The target is an ANR family transcriptional regulator from Serratia.

Target sequence: MKNIPYSEATQRAIQHEKAEEFGQAATFWRIAESFAVKPVNQDWAATRAELCEKRHSLTERRALLQESASERAKEAAKTKAKKKMAEALQSHMNKSTSEEA

Starting minibinder sequence: NPPPPEGPKLTLLKEIRDALKKVKKPDAPIVQEVRRVVNRAIKETDDDAEAVRRPLRKLLPLVEDYIKELEKLGDEDVVMVEEVAEIMKLVIQ

Here is the predicted structure of the unmutated complex.
């Protein structure tokens, strides 16, 4: 009869939380929950597991939002550069015309 | 590791405080109010769990409304505020 001790499972879960590996952290918190003897330890592990599962989902959402924001920023910078170049050219052409006058 | 010596609710409150620090627009009124309520709850030695839960329960719908606003705007704060809301739910239950 071999069980992962509650403290070993929680230590692994915490290590994964610190590394922001929330899916793996949730797994180890669920293991800790299953082996917890005291109800307070069981409730804590369940609470941490649920939070890690949500953080995992939010981490994926954050990555998608950052990728989309990066693409919008690149397009805006490209448009701004084109506009600045067009304005500089127009200003140069206007100045040259004025000087001939 | 065993549960923190200060108790699970206090640890979750401190995690709300830490999540609020990640918000890029901290001046939003709902963000300031959650921070105020959470900071007060952390400072008080609170044997009455309902005294902690009740203010957060009242704020949760407003936080969720703010999340919907952030989603409409595509604001990156939506992720941090959703984390805040999820931790609030764990404190409230």
């Amino acid at each position: 009869m071999k069980n992962i001790p509650y403290s070993e499972a929680t230590q692994r879960a915490i290590q994964h939380e610190k590394a922001e590996e929330f899916g793996q952290a949730a797994t180890f918190w669920r293991i800790a929950e299953s082996f917890a003897v005291k109800p307070v330890n069981q409730d804590w592990a369940a609470t941490r597991a649920e939070l890690c599962e949500k953080r995992h989902s939010l981490t994926e959402r954050r990555a998608l939002l950052q990728e989309s924001a990066s693409e919008r920023a690149k397009e805006a910078a490209k448009t701004k550069a084109k506009k600045k170049m067009a304005e500089a050219l127009q200003s140069h052409m206007n100045k040259s015309t004025s000087e001939e006058a | 590791n065993p549960p923190p010596p200060e108790g699970p609710k206090l640890t979750l409150l401190k995690e709300i405080r830490d999540a609020l620090k990640k918000v890029k627009k901290p001046d939003a009124p709902i963000v300031q109010e959650v921070r105020r309520v959470v900071n007060r709850a952390i400072k008080e030695t609170d044997d009455d769990a309902e005294a902690v839960r009740r203010p957060l329960r009242k704020l949760l719908p407003l936080v969720e409304d703010y999340i919907k606003e952030l989603e409409k705007l595509g604001d990156e704060d939506v992720v941090m505020v959703e984390e805040v809301a999820e931790i609030m739910k764990l404190v409230i239950q």

All structures and binding effects described here are inferred by computation, not observed in experiments.

## Candidate 1

What happens when the binder has leucine in place of Pro3, phenylalanine in place of Val79 and tyrosine in place of Ile87?

Prediction: Computed binding goes down sharply. The original residues rest against the target's Val40 and Trp44, Arg62, and Leu51, respectively. Larger side chains may crowd these sites, but the candidate has no reliable docked structure to check.

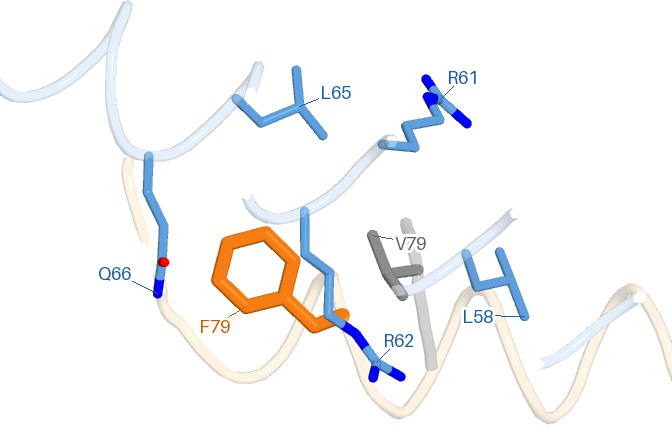
Phenylalanine in place of Val79 near target Leu58, Arg61 and Arg62, with the old side chain gray, the new one orange and target residues blue. The close-ups each come from a single predicted structure, whose polar contacts are dashed; the description keeps to bonds found in a majority of the models.

## Candidate 2

How does the binder fare with alanine in place of Asn1 and valine in place of Leu90?

Prediction: It scores about level with the parent sequence, which is kept. Ala1 loses a backbone hydrogen bond to target Thr10, and Val90 retains target Leu51 but not Thr47 or Glu50. Those lost contacts seem dispensable here.

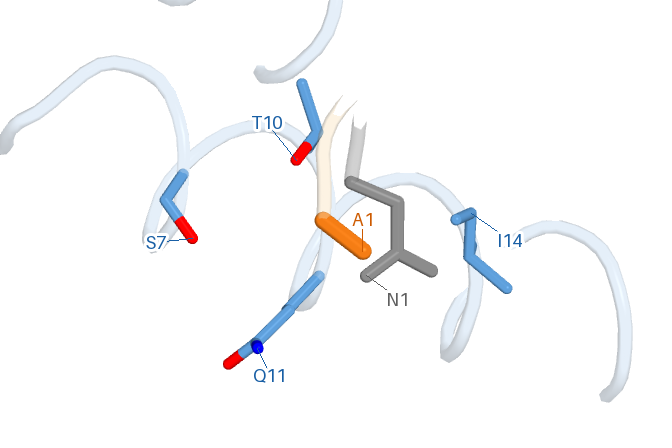
Alanine in place of Asn1, near target Thr10 and Ile14.

## Candidate 3

What about arginine in place of Glu83, glutamine in place of Glu86 and arginine in place of Gln93?

Prediction: The candidate is predicted to bind worse, and its placement is uncertain. In the parent sequence, Glu83 forms a salt bridge with target Arg55, Glu86 lies against Lys54 and Gln93 grazes Glu50. Making the binder more positive beside Arg55 and Lys54 plausibly causes repulsion.

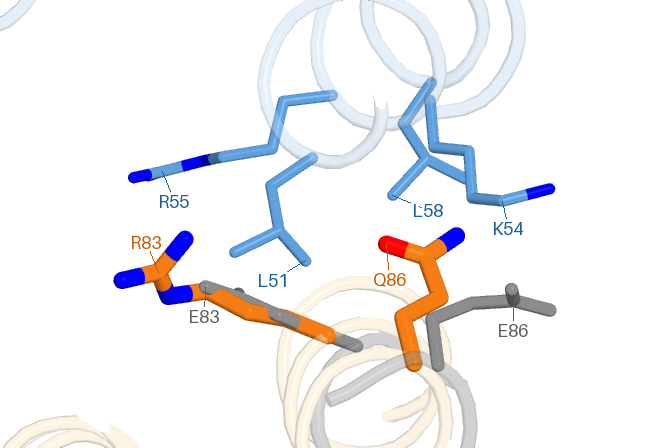
Arginine in place of Glu83 and glutamine in place of Glu86, near target Lys54 and Arg55.

## Candidate 4

What follows from alanine in place of Pro4 and methionine in place of Glu15?

Prediction: The predicted effect is strongly negative, with no dependable pose. Binder Pro4 sits against target Trp44, while Glu15 pairs with Arg48 and Arg55. Uncharged methionine cannot form those salt bridges, though either mutation could contribute.

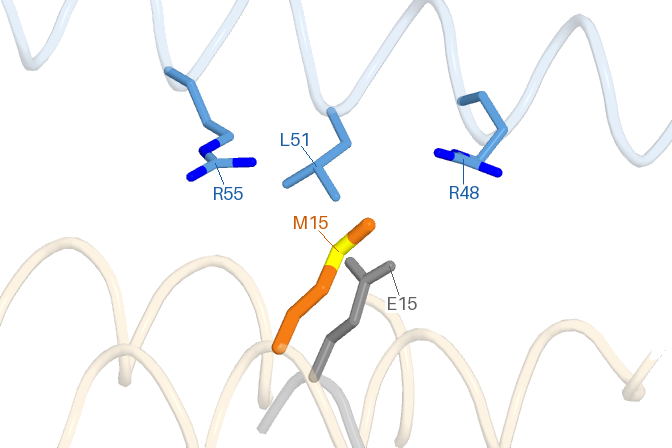
Methionine in place of Glu15, near target Arg48 and Arg55.

## Candidate 5

And with serine in place of Glu15 and glutamate in place of Met80?

Prediction: This candidate underperforms in silico and cannot be placed with confidence. Binder Met80 has no lasting target contact, so suspicion falls on the loss of Glu15's charge beside the target's arginines.

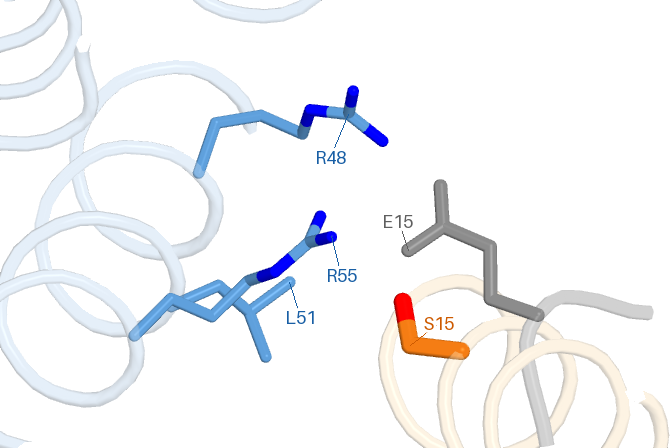
Serine in place of Glu15, near target Arg48 and Arg55.

## Candidate 6

How do valine in place of Met80, lysine in place of Glu83 and lysine in place of Glu86 affect the binder?

Prediction: The candidate scores far below the parent sequence, and its pose is unresolved. Two glutamates facing target Arg55 and Lys54 become positive, probably turning attraction into repulsion.

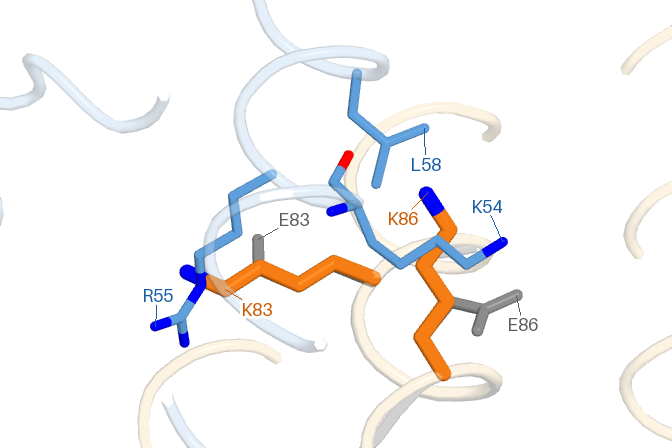
Lysines in place of Glu83 and Glu86, overlaid on the earlier pose near target Lys54 and Arg55.

## Candidate 7

What does the binder do with glutamate in place of Thr11 and glutamate in place of Val79?

Prediction: Computed binding goes down steeply, leaving no trustworthy pose. Thr11 ordinarily touches target Trp44, and Val79 touches Arg62. Charged groups may suit these packing sites poorly, even beside an arginine.

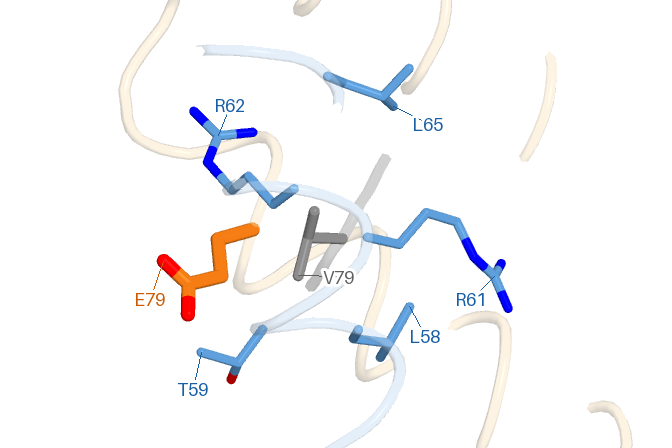
Glutamate in place of Val79, near target Leu58, Arg61 and Arg62.

## Candidate 8

What comes of isoleucine in place of Pro4, phenylalanine in place of Leu12 and arginine in place of Glu83?

Prediction: The candidate is predicted to bind much worse. The parent sequence meets target Trp44, Thr47 and Arg55 at these positions, but the new contacts are uncertain. Charge reversal opposite Arg55 is again a suspect.

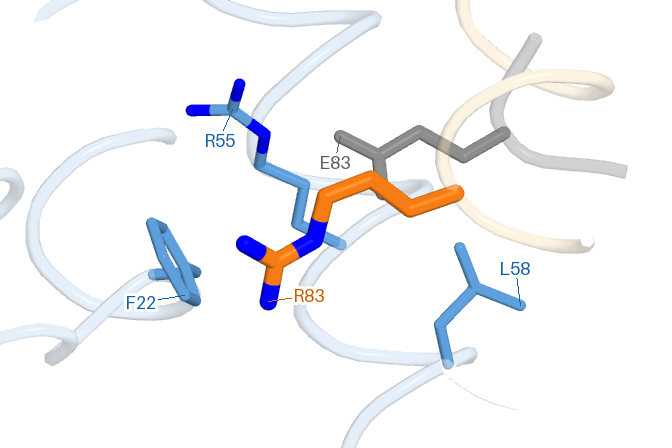
Arginine in place of Glu83, near target Arg55 and Leu58.

## Candidate 9

Suppose the binder has arginine in place of Pro4, tyrosine in place of Val78 and lysine in place of Glu83: what then?

Prediction: It underperforms badly in silico, with no credible docking. Besides giving up the salt bridge to target Arg55, it puts a bulky ring where Val78 meets Arg61 and a charge where Pro4 meets Trp44. Any of these could matter.

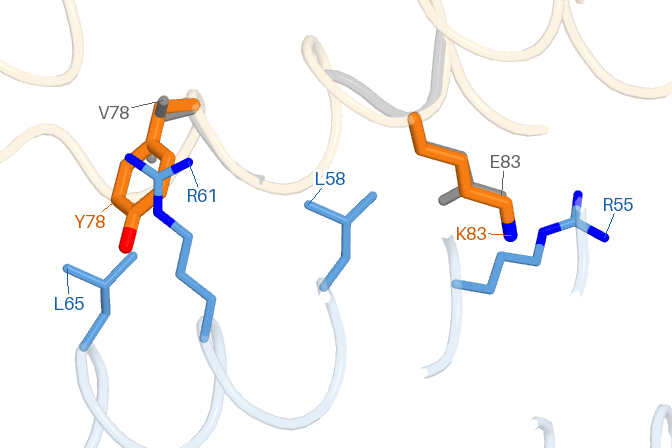
Tyrosine in place of Val78 and lysine in place of Glu83, overlaid on the earlier pose near target Arg55 and Arg61.

## Candidate 10

What is the effect of valine in place of Pro5 and valine in place of Ile42?

Prediction: Computed binding goes up, and this becomes the parent sequence. Neither position touches the target consistently, before or after. Elsewhere, binder Met80 gains contact with target Arg62 and Leu90 loses Glu50, but the contacts do not clearly explain the gain.

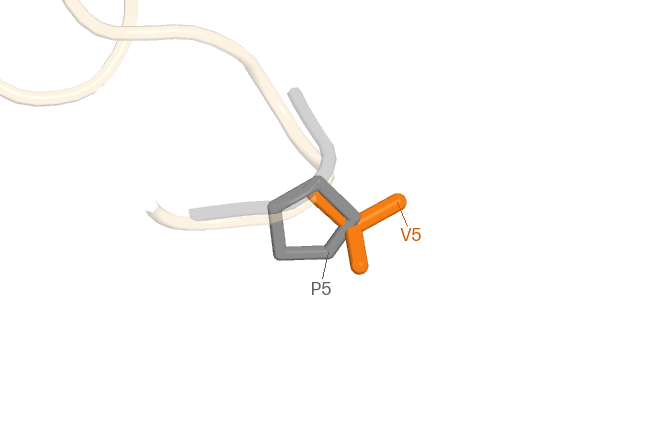
Valine in place of Pro5, with no target residue close enough to draw.

## Candidate 11

How do leucine in place of Asn1, leucine in place of Glu82 and glutamine in place of Glu86 fare?

Prediction: The predicted effect is large and negative, and the pose is unreliable. In the parent sequence, Asn1's backbone bonds to target Tyr6, Ser7 and Thr10, Glu82 touches Leu58 and pairs with Arg61, and Glu86 meets Lys54. Removing two acids from this basic surface may be costly.

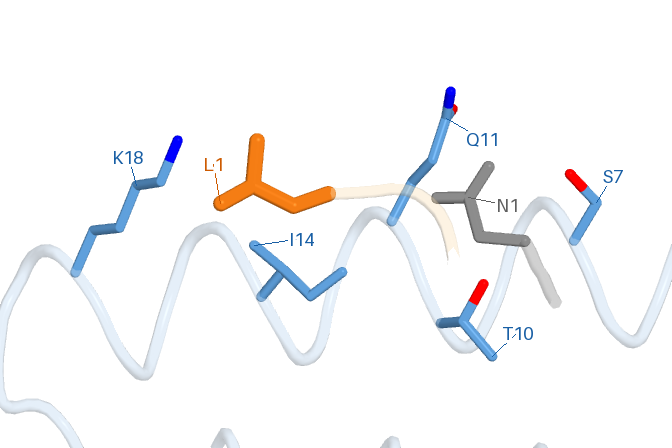
Leucine in place of Asn1, overlaid on the earlier pose near target Ser7 and Thr10.

## Candidate 12

What about alanine in place of Glu15 with arginine in place of Glu76?

Prediction: The candidate scores well below the parent sequence and finds no convincing pose. Binder Glu76 only brushes target Leu65 and Gln66, so losing Glu15's salt bridges seems the likelier cause.

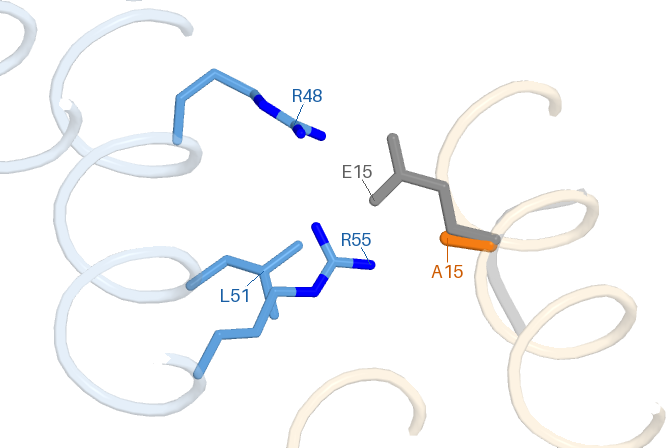
Alanine in place of Glu15, overlaid on the earlier pose near target Arg48 and Arg55.

## Candidate 13

What happens with leucine in place of Pro4, glutamine in place of Leu12 and methionine in place of Ile87?

Prediction: Computed binding goes down a long way. The original residues meet target Trp44, skim Thr47, Arg48 and Leu51, and lie against Leu51, respectively. Nonpolar packing may be disturbed, but the new structure is too uncertain to tell.

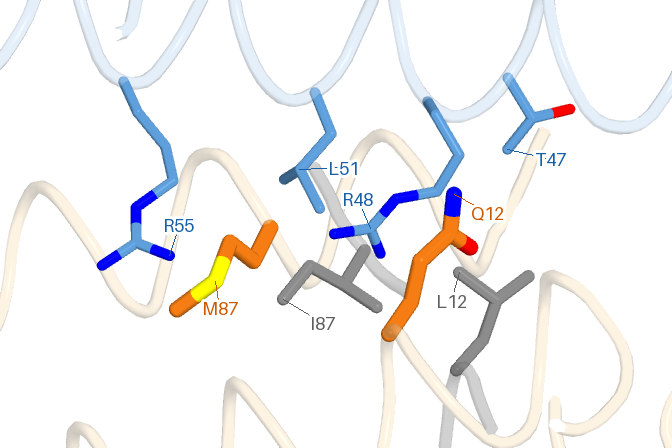
Glutamine in place of Leu12 and methionine in place of Ile87, near target Thr47 and Leu51.

## Candidate 14

How does the binder respond to histidine in place of Leu90?

Prediction: It is predicted to bind far better and becomes the parent sequence. Leu90 touches only target Thr47, whereas His90 also reaches Leu51 and hydrogen-bonds to Glu50. A ring that both packs and donates a hydrogen bond seems to suit this partly polar patch, offering something leucine and valine cannot. Binder Leu12 also gains target Trp44 and Glu86 gains Leu51, while the N-terminal loop loses some contacts.

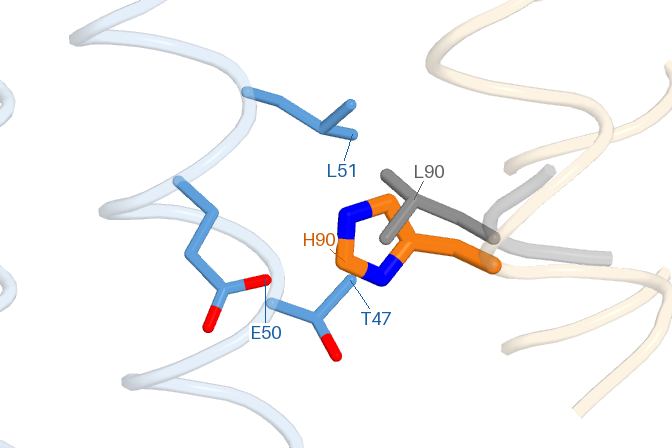
Histidine in place of Leu90, near target Thr47, Glu50 and Leu51.

## Candidate 15

What does isoleucine in place of Thr11 do?

Prediction: Computed binding is essentially unchanged, so the parent sequence stays. Both side chains rest against target Trp44, suggesting that threonine's hydroxyl is unnecessary and extra nonpolar bulk adds little.

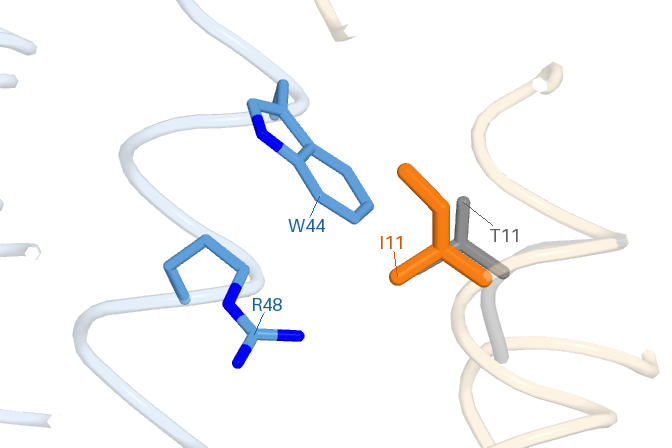
Isoleucine in place of Thr11, near target Trp44 and Arg48.

## Candidate 16

What results from glutamate in place of Pro2, valine in place of Pro4 and phenylalanine in place of Glu86?

Prediction: The candidate outperforms the parent sequence in silico and replaces it. Neither proline holds a steady contact in the outgoing parent. Glu2 now nestles against target Tyr6 and the stretch around Ala36, hydrogen-bonding to Asn41 and the backbone of Val37 and Lys38. Val4 touches Lys38, and the backbones of binder Pro3 and Val5 bond to Asn41.

Phe86 keeps contact with target Leu51 and Lys54 and adds Glu50, so position 86 need not be acidic. Loop anchoring and broader packing may both help, but their shares cannot be separated.

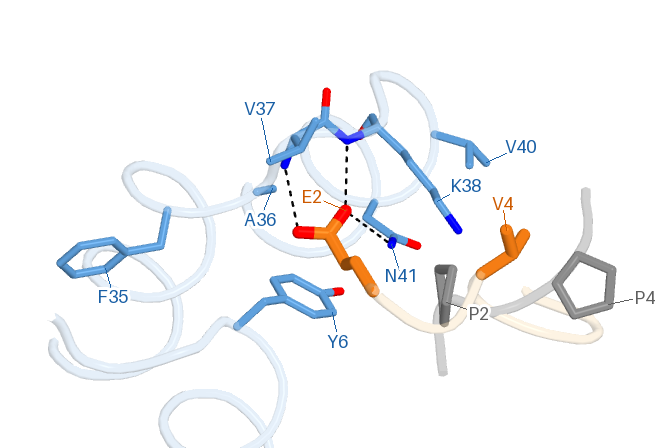
Glutamate in place of Pro2 and valine in place of Pro4, near target Val37, Lys38 and Asn41, with the old binder overlaid on the new pose.

## Candidate 17

How does phenylalanine in place of Leu12 fare by itself?

Prediction: The predicted effect is negative. The ring keeps target Trp44 and adds Thr47, but binder Val5 loses Val40 and Asn41, and His90 loses its bond to Glu50. The extra bulk may nudge both anchors out of position.

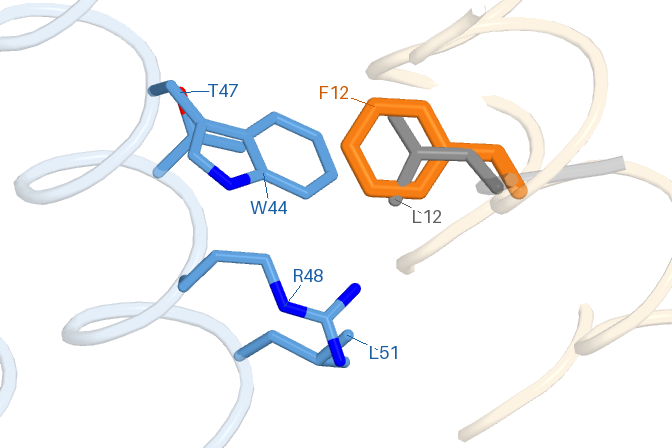
Phenylalanine in place of Leu12, near target Trp44 and Thr47.

## Candidate 18

What about threonine in place of Pro3, glutamine in place of Val4 and glutamine in place of Phe86?

Prediction: This candidate scores far below the parent sequence. Binder positions 3 and 4 let go of target Asn41 and Lys38, and Glu2 loses Tyr6, Ala36 and its bond to Val37. Gln86 keeps Leu51 and Lys54 but not Glu50. A loosened loop probably contributes, though no mutation is isolated.

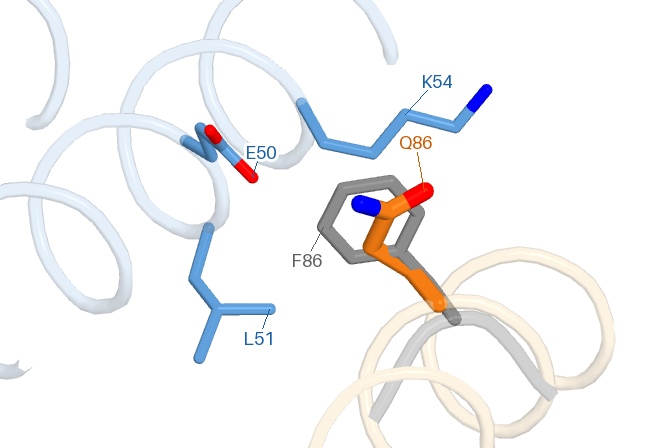
Glutamine in place of Phe86, near target Glu50, Leu51 and Lys54.

## Candidate 19

What is the effect of leucine in place of Glu15?

Prediction: Computed binding goes down. Glu15 bridges target Arg48 and Arg55 despite lying close to target Glu17, while leucine only grazes Leu51 and Arg55. Binder Lys22 also ends up near the like-charged Arg55. This lone mutation supports the inference that methionine, serine and alanine also suffer from the missing charge.

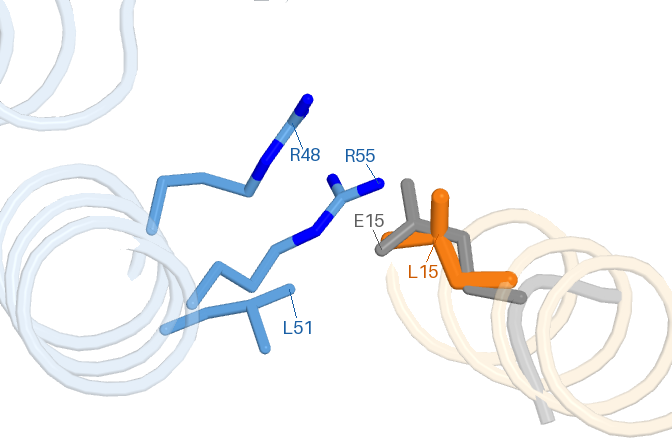
Leucine in place of Glu15, near target Arg48, Leu51 and Arg55.

## What the predictions favor

Candidate 16 is the best overall, with a confidently modelled interface and much better predicted binding than the start. It carries forward Glu2, Val4, Val5, Val42, Phe86 and His90.

Final sequence: NEPVVEGPKLTLLKEIRDALKKVKKPDAPIVQEVRRVVNRAVKETDDDAEAVRRPLRKLLPLVEDYIKELEKLGDEDVVMVEEVAFIMKHVIQ

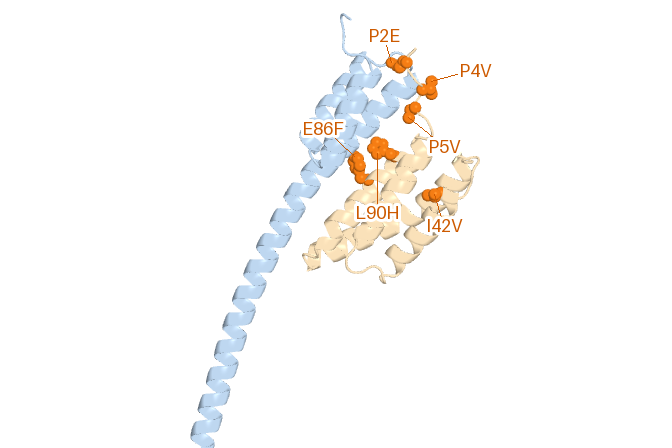
The final complex, with the target pale blue, the binder pale orange and side chains that differ from the start as orange spheres.

The predictions favor acidic binder residues facing the target's basic helix: Glu15 opposite Arg48 and Arg55, Glu83 opposite Arg55, and Glu71 and Glu82 opposite Arg61. Of these, only Glu15 is tested alone. They also favor histidine at position 90 to bond with target Glu50, alongside the nonpolar Phe86 and Ile87 over Leu51.

Modest, uncharged side chains at binder positions 8, 11 and 12 cover target Trp44, and valines at 78 and 79 meet Arg61 and Arg62. The loop from Glu2 to Val5 supplies hydrogen bonds around target Lys38 and Asn41. The changes to avoid, by these predictions, are removing Glu15's charge, placing positive residues opposite Lys54 and Arg55, putting a bulky ring at position 12 and loosening the N-terminal loop.